# Fitting a nanobody to the C-terminal domain of Spo0A

A surface that mixes oily side chains with lysines and arginines poses a chemical problem: a binder must cover the nonpolar parts without burying charges that have no partner. The target here, the C-terminal domain of the sporulation initiation factor Spo0A from Bacillota, presented such a surface across its helices and loops.

Target sequence: MIGLKKRDMKTILKAGAKARGLSLSEFRAEIQENIDNAVNSQDPAVQERFKKYFGNRIPTPEEYIYTITKKTKF

Starting nanobody: QWQLVESGGGLVQAGGSLRLSCTASGFTLSRYFVGWYRQTAGNEREWVAFISTGGDTVYADSVKGRFTISRDNAKNTVYLQMNSLKPEDTAVYYCATLDLLTIDLDSWGQGTPVTVSS

Predicted complex (target, then binder):
């Protein structure tokens, strides 16, 4: 079984922060804000896409990055 | 219209090499993180490699040391160089864009099949 590991997720998170000129903690905070906005969004398309990957769960920033990087359901 | 097209697949003997290409049309690929994925019949798609906009790379353990992801922004293309191929690498290979800050995850291309014979 081949897939994304926790250390790979950490490396991807660091690469994402670097690409955006942010510290790791600033990038985590932006991810959290995006999650909160999606959870509270009134746009049906946003709600449908969020539910596709996360169902009724609220992911952590790490779980969010893991899921969108794998492009598979959490 | 936005498209990703994978190419470069084929039949190769074990130990051989192939280079896959992922070319974008209708949009600028350099603005996106790109991942390579693969799928065998009856199984879930498996993540293979990832490249950031800044060129940082991450690989699945099964391909480390054998596969190299790279990007050529002038050609609007991302590559997967696959060396020391094994029969277990037989799959349809797909590329996809990623935007780590939005939930709008992009659709898949049609894929390029790779068959590694023993």
């Amino acid at each position: 079984m081949i897939g994304l590991k926790k250390r790979d997720m950490k490396t991807i998170l660091k690469a994402g922060a670097k690409a955006r000129g942010l510290s790791l903690s600033e990038f985590r905070a932006e991810i959290q804000e995006n999650i909160d906005n999606a959870v509270n969004s009134q746009d049906p398309a946003v709600q449908e896409r969020f539910k596709k990957y996360f169902g009724n769960r609220i992911p952590t920033p790490e779980e969010y990055i893991y899921t969108i990087t794998k492009k598979t359901k959490f | 219209q936005w498209q990703l097209v994978e190419s470069g697949g084929g039949l190769v003997q074990a130990g051989g090499s192939l280079r896959l290409s992922c070319t974008a049309s209708g949009f600028t690929l350099s603005r996106y993180f790109v991942g390579w994925y693969r799928q065998t019949a009856g199984n879930e798609r498996e993540w293979v490699a990832f490249i950031s906009t800044g060129g940082d790379t991450v690989y699945a353990d099964s391909v480390k040391g054998r596969f190299t992801i790279s990007r050529d922004n002038a050609k609007n293309t991302v590559y997967l160089q696959m060396n020391s191929l094994k029969p277990e690498d037989t799959a349809v290979y797909y590329c996809a864009t990623l935007d780590l800050l939005t939930i709008d995850l992009d659709s898949w291309g049609q894929g390029t099949p790779v068959t590694v014979s023993s």

All structures and binding effects below were model predictions, and experiments might show otherwise. Numbering is sequential along each chain, not by an antibody scheme.

At the start, the binder's CDR1 and CDR2 loops lay along the target helix bearing Ala15, Lys18 and Ala19. CDR3 reached hydrophobic target residues including Phe27, Tyr64 and Ile65, while the framework touched both ends of the target chain.

## Step 1: F33L

For F33L, the predicted binding verdict was strongly unfavorable. In CDR1, Phe33 had rested on the target's Gly16 and Ala19, and with leucine the binder could not be placed reliably. Such small residues leave a shallow surface, which may suit a flat ring better than a branched chain.

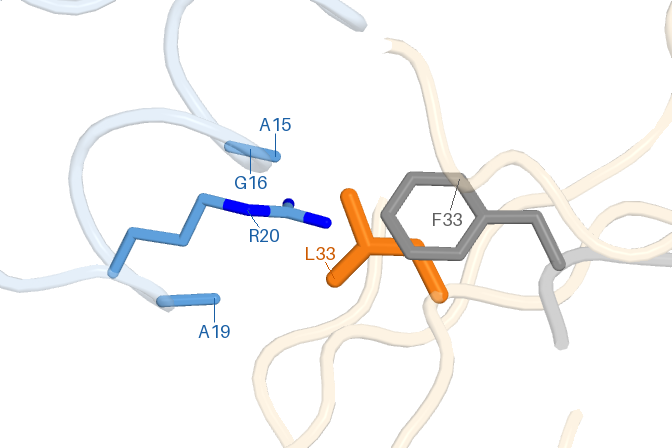
F33L near target Gly16 and Ala19, with the old side chain gray, the new one orange and target residues blue. Each close-up shows one of several predicted models, with close polar atoms joined by dashes; the discussion ignores those that don't recur across predictions.

## Step 2: D99I + I103Y

The D99I + I103Y form was predicted to grip the target far less tightly than the starting design. In CDR3, Asp99 had only grazed target Ile68, but Ile103 had nestled among target Arg49, Phe50, Phe54 and Tyr64. No dependable complex emerged. Tyrosine may have crowded that cluster, although neither change was tested alone.

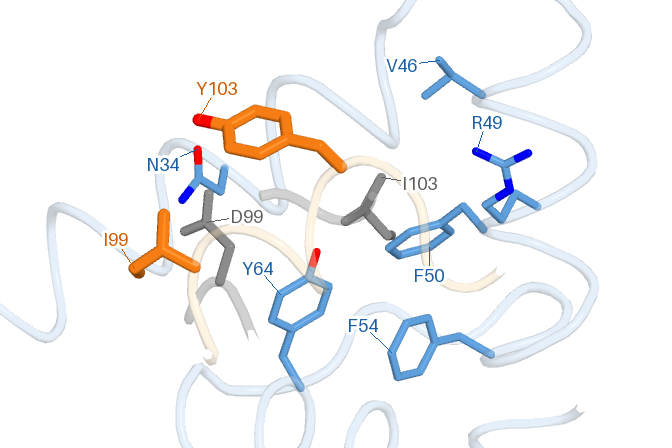
D99I + I103Y with target Asn34, Arg49, Phe50, Phe54 and Tyr64.

## Step 3: D56E

In this model, D56E appeared to leave the binder worse at binding the target. Asp56 in CDR2 had touched target Ala15 and formed a salt bridge with target Lys18. Glutamate kept the charge, yet the binding arrangement became uncertain, suggesting that side-chain length mattered too.

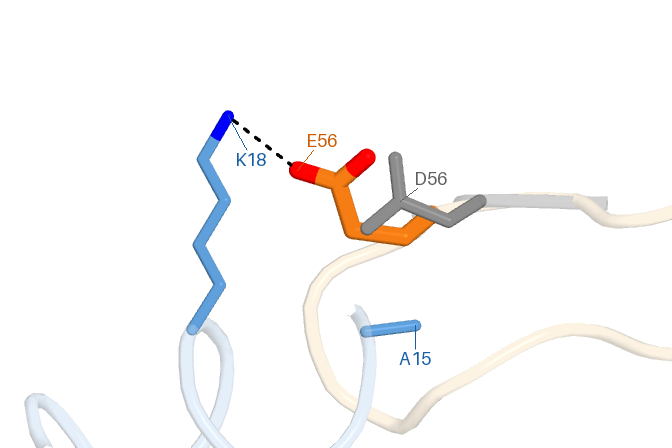
D56E beside target Ala15 and Lys18.

## Step 4: S52N

Given S52N, the variant was expected to fall far short of the starting design in binding. Ser52 in CDR2 had merely brushed target Ala15, and the variant had no reliable placement. So faint a contact did not explain the loss, though there may have been little room for an amide.

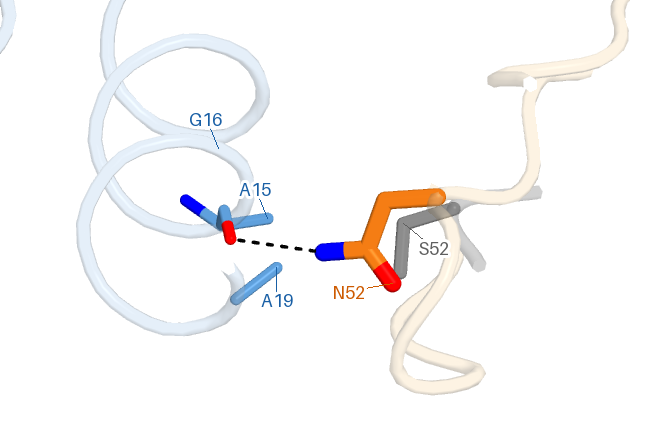
S52N near target Ala15, Gly16 and Ala19.

## Step 5: L98W + D104Y

For L98W + D104Y, the computed verdict was neutral. In CDR3, Trp98 exchanged leucine's contacts with target Thr69 and Lys71 for Ile12 and Ile65, while Tyr104 lay against target Val46 and Arg49. The binder shifted, gaining framework contacts with target Met1 and Ile2 but losing others, including the hydrogen bond from its Tyr37 to the target's Thr69 backbone. Gains and losses seemed to cancel, and the pair was set aside.

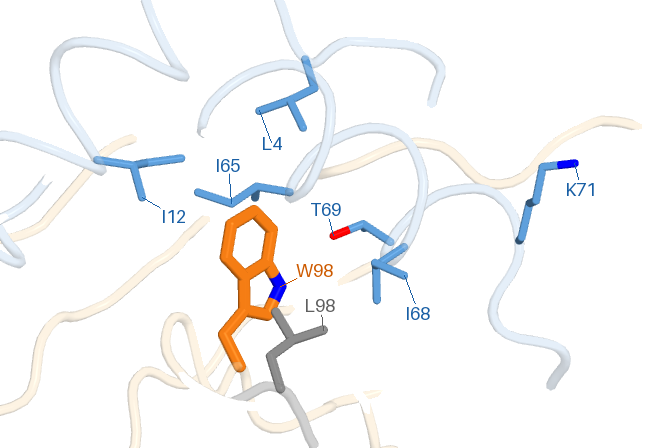
L98W among target Ile12, Ile65, Thr69 and Lys71.

## Step 6: T53S + L105M

The T53S + L105M form was modelled as gripping about as tightly as the starting design. Binder position 53 skimmed target Ala19 with either side chain. In CDR3, Met105 gave up leucine's contact with target Tyr53 and scarcely reached target Lys71. Neither change was kept.

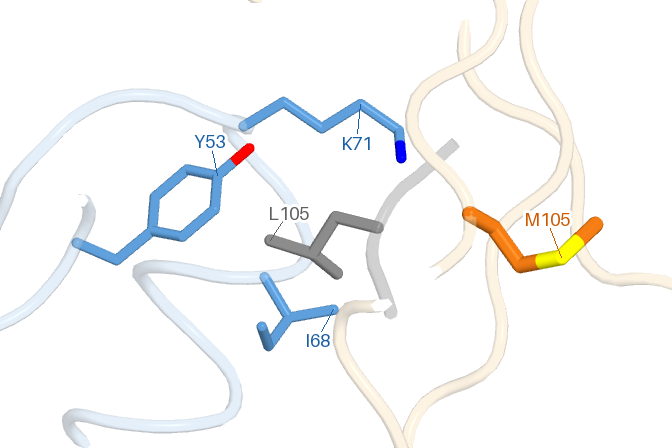
L105M with target Tyr53, Ile68 and Lys71.

## Step 7: F33L + D104W

In this model, F33L + D104W appeared to weaken binding. The binder again lost its ring over target Gly16 and Ala19, while tryptophan replaced an aspartate that had hardly met target Arg49. No trustworthy structure resulted. Leucine had already fared badly alone, making it the likelier cause.

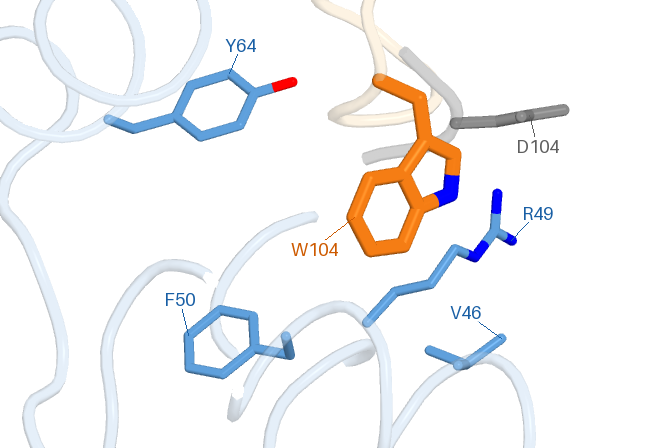
D104W near target Val46, Arg49, Phe50 and Tyr64.

## Step 8: G54L

Given G54L, the variant was expected to surpass the starting design in binding. Gly54 in CDR2 had made no lasting contact, whereas leucine lay against target Lys18 and Ala19. Lysine has a hydrocarbon stem beneath its charge, and this probably joined the alanine in offering a small nonpolar ledge. The variant became the best design so far.

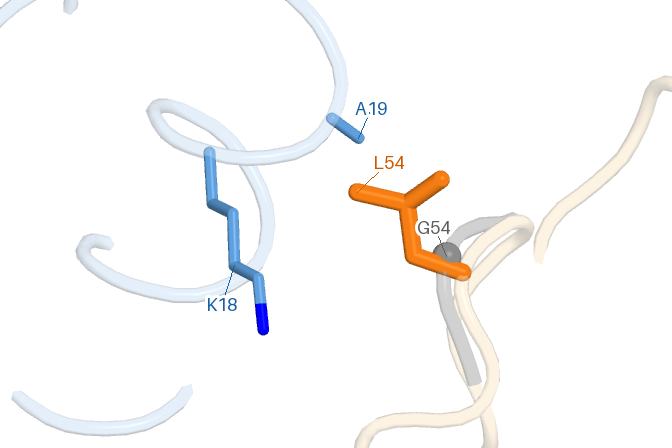
G54L beside target Lys18 and Ala19.

## Step 9: G55S + I103P

For G55S + I103P, the predicted verdict against the G54L design was neutral. Binder position 55 stayed clear of the target. Pro103 kept a backbone hydrogen bond to target Arg49 and contact with target Ile68, but left the aromatic cluster. New contacts, including a backbone hydrogen bond from binder Asp104 to target Lys71, may have compensated. The pair was not carried forward.

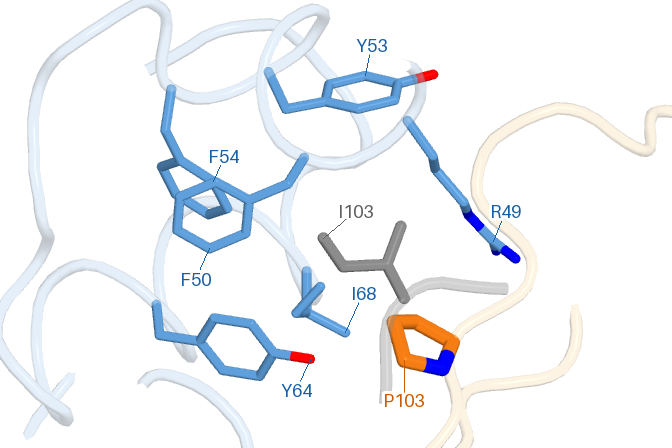
I103P with target Arg49, Phe50, Tyr53, Phe54, Tyr64 and Ile68.

## Step 10: L98F

The L98F form was predicted to grip less tightly than the best design so far. Phe98 still met target Ile68 and Thr69 but lost Lys71, and binder Ile103 parted from target Phe50. The ring may have disturbed how CDR3 sat, though the loop also gained contacts, so the cause remained unclear.

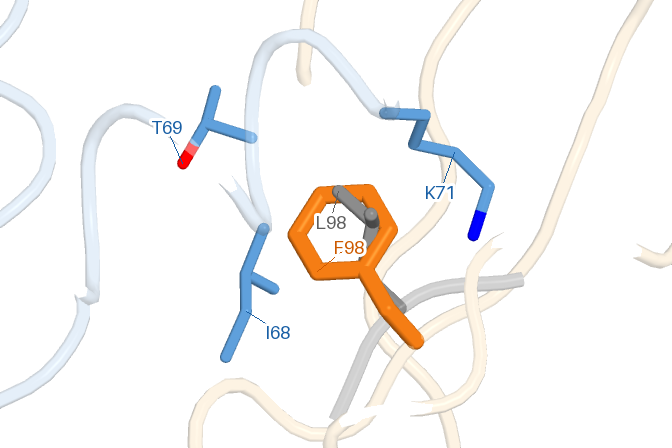
L98F against target Ile68, Thr69 and Lys71.

## Step 11: I103P + D106F

In this model, I103P + D106F appeared to leave the binder better at binding. Pro103 settled on target Tyr64, Ile65 and Ile68, while binder position 106 traded a salt bridge with target Lys52 for packing against target Thr69 and Thr72.

The binder also moved. Its Tyr37 lost a hydrogen bond to target Thr69 and contacts with Lys70 and Lys71, but reached target Met1, and its Arg45 formed a backbone-to-backbone hydrogen bond with target Ile2. Exposed salt bridges are often worth little, so the new packing plausibly outweighed the loss. D106F was never tested alone, and both changes joined G54L.

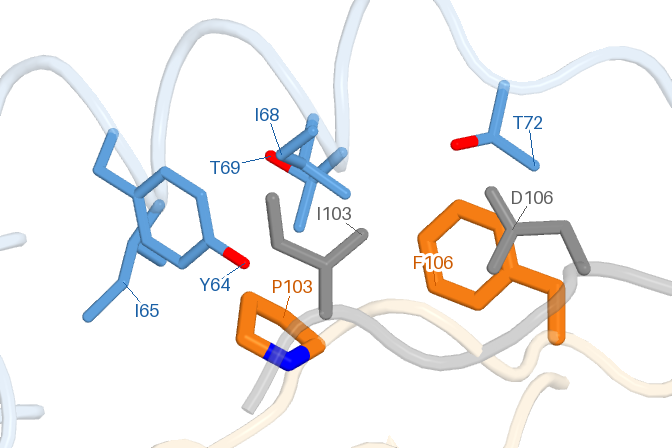
I103P + D106F near target Tyr64, Ile65, Ile68, Thr69 and Thr72, with the old binder laid onto the new pose.

## Step 12: L29M + F33H

Given L29M + F33H, the variant was expected to bind better than the best design so far. In CDR1, position 29 had no persistent target contact before or after, and His33 touched target Gly16 and Ala19 more lightly than phenylalanine had. Histidine preserved a flat ring, but the contacts did not explain the gain or show which change supplied it. Both were carried forward.

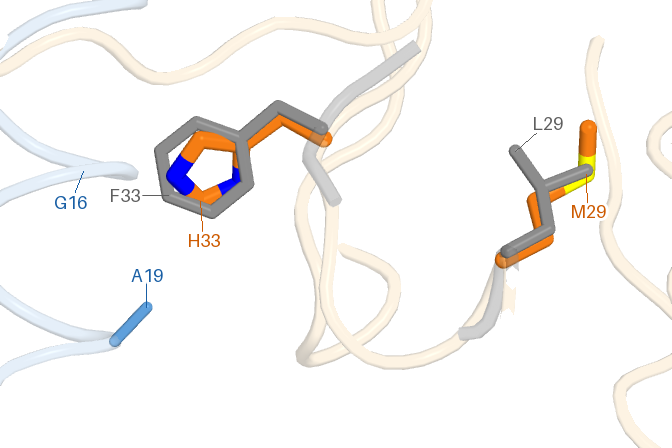
L29M + F33H with target Gly16 and Ala19.

## Step 13: F50Y + L54R

For F50Y + L54R, the computed verdict was strongly unfavorable. Binder Phe50 had covered target Ile12, and Leu54 had rested on target Lys18 and Ala19. The variant could not be positioned with confidence. Arginine may have been repelled by the lysine, or the added hydroxyl may have been poorly suited to a nonpolar contact.

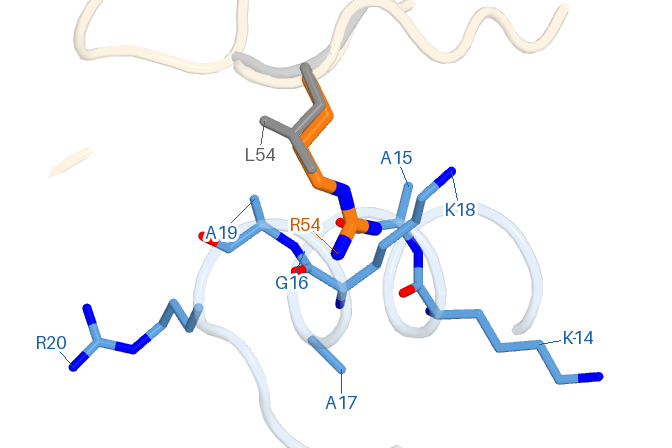
L54R near target Lys14, Lys18, Ala19 and Arg20, with the variant laid onto the earlier design's pose.

## Step 14: L54Y + D104I

The L54Y + D104I form was predicted to hold the target far less tightly. By now binder Asp104 formed a salt bridge with target Arg49, which isoleucine could not make, and tyrosine put a large ring where leucine had met target Lys18 and Ala19. Either might have hurt, and no convincing complex was available to distinguish them.

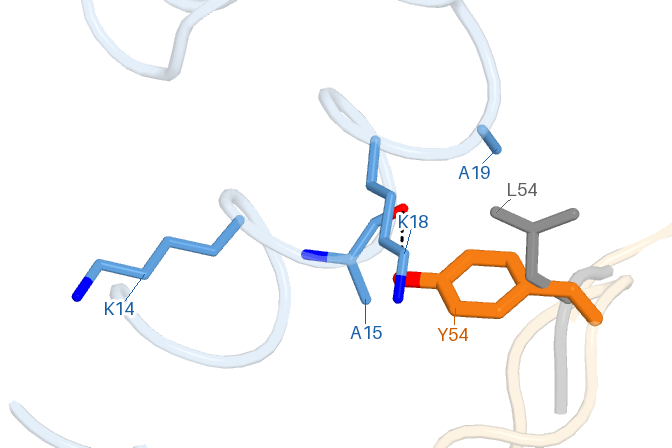
L54Y beside target Lys14, Ala15, Lys18 and Ala19.

## Step 15: P103V

In this model, P103V appeared to leave binding no better or worse. Valine kept contact with target Tyr64 but not with Ile65 or Ile68, suggesting that another compact nonpolar residue could serve here. Proline stayed.

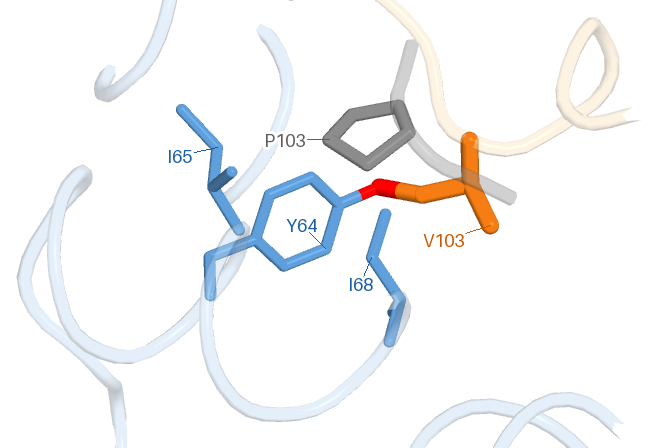
P103V with target Tyr64, Ile65 and Ile68.

## Step 16: L54F + V58I

Given L54F + V58I, binding was expected to fall far short of the best design so far. Both changes enlarged CDR2 side chains already touching the target helix, Leu54 at its Lys18 and Ala19, and Val58 at its Thr11 and Ile12. The variant's placement was uncertain, so crowding at either position was only a possible explanation.

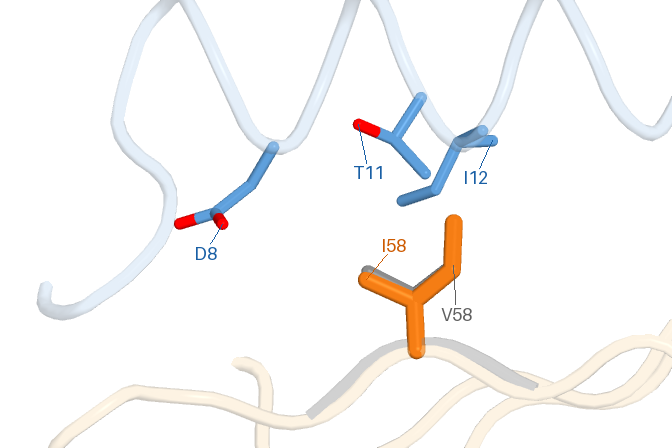
V58I near target Asp8, Thr11 and Ile12, with the variant laid onto the earlier design's pose.

## Step 17: P103I

For P103I, the predicted verdict was unfavorable. The restored isoleucine reached target Arg49 and made a backbone hydrogen bond to target Tyr64, but lost target Ile65. Binder Arg45 also lost its hydrogen bond to the target's Thr69 backbone. Since valine had been tolerated, the shifted interface seemed to prefer a smaller residue here, and proline was retained.

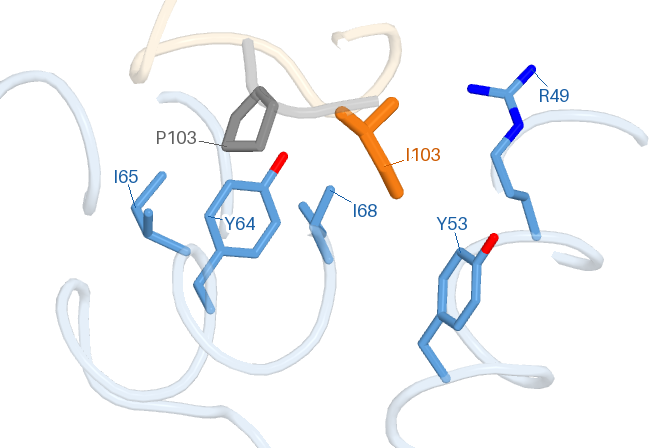
P103I among target Arg49, Tyr53, Tyr64, Ile65 and Ile68.

## The resulting design: L29M + F33H + G54L + I103P + D106F

The best design overall combined steps 8, 11 and 12. It was predicted to bind far better than the start, with a confidently modelled interface.

Final sequence: QWQLVESGGGLVQAGGSLRLSCTASGFTMSRYHVGWYRQTAGNEREWVAFISTLGDTVYADSVKGRFTISRDNAKNTVYLQMNSLKPEDTAVYYCATLDLLTPDLFSWGQGTPVTVSS

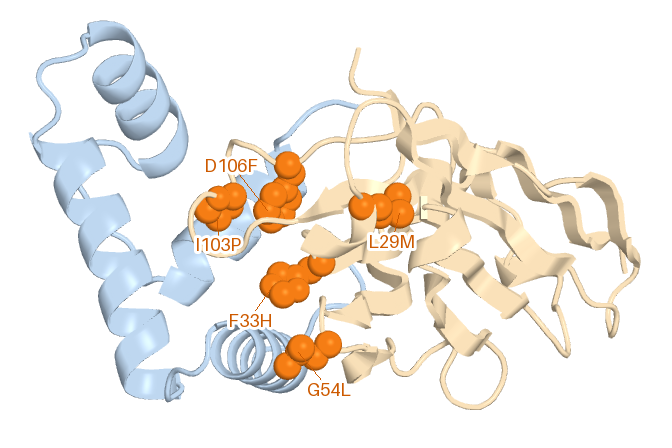
The whole final complex, with the target pale blue, the binder pale orange and side chains that differ from the start as orange spheres.

## What this target wants from a binder

The predictions favored a largely nonpolar CDR3, with Leu100 and Leu101 around target Phe27, a compact proline or valine at 103 against target Tyr64, and Phe106 on target Thr69. The framework shared the load, with Tyr37, Arg45, Trp47 and Trp108 engaging the ends of the target chain.

Along the target's first helix, they favored a flat ring at binder position 33 and leucine at 54, alongside the original Phe50, Ser52 and Val58. Binder Asp56, Asp61 and Asp104 paired with the target's Lys18, its Lys5 and Arg7, and its Arg49, respectively.

The predictions argued against leucine at binder position 33, asparagine at 52, glutamate at 56 and phenylalanine at 98. Arginine and aromatic residues at 54 also looked risky, though each came with a second change. Overall, they favored filling the vacant spot beside that helix while avoiding extra bulk where CDR2 already touched it.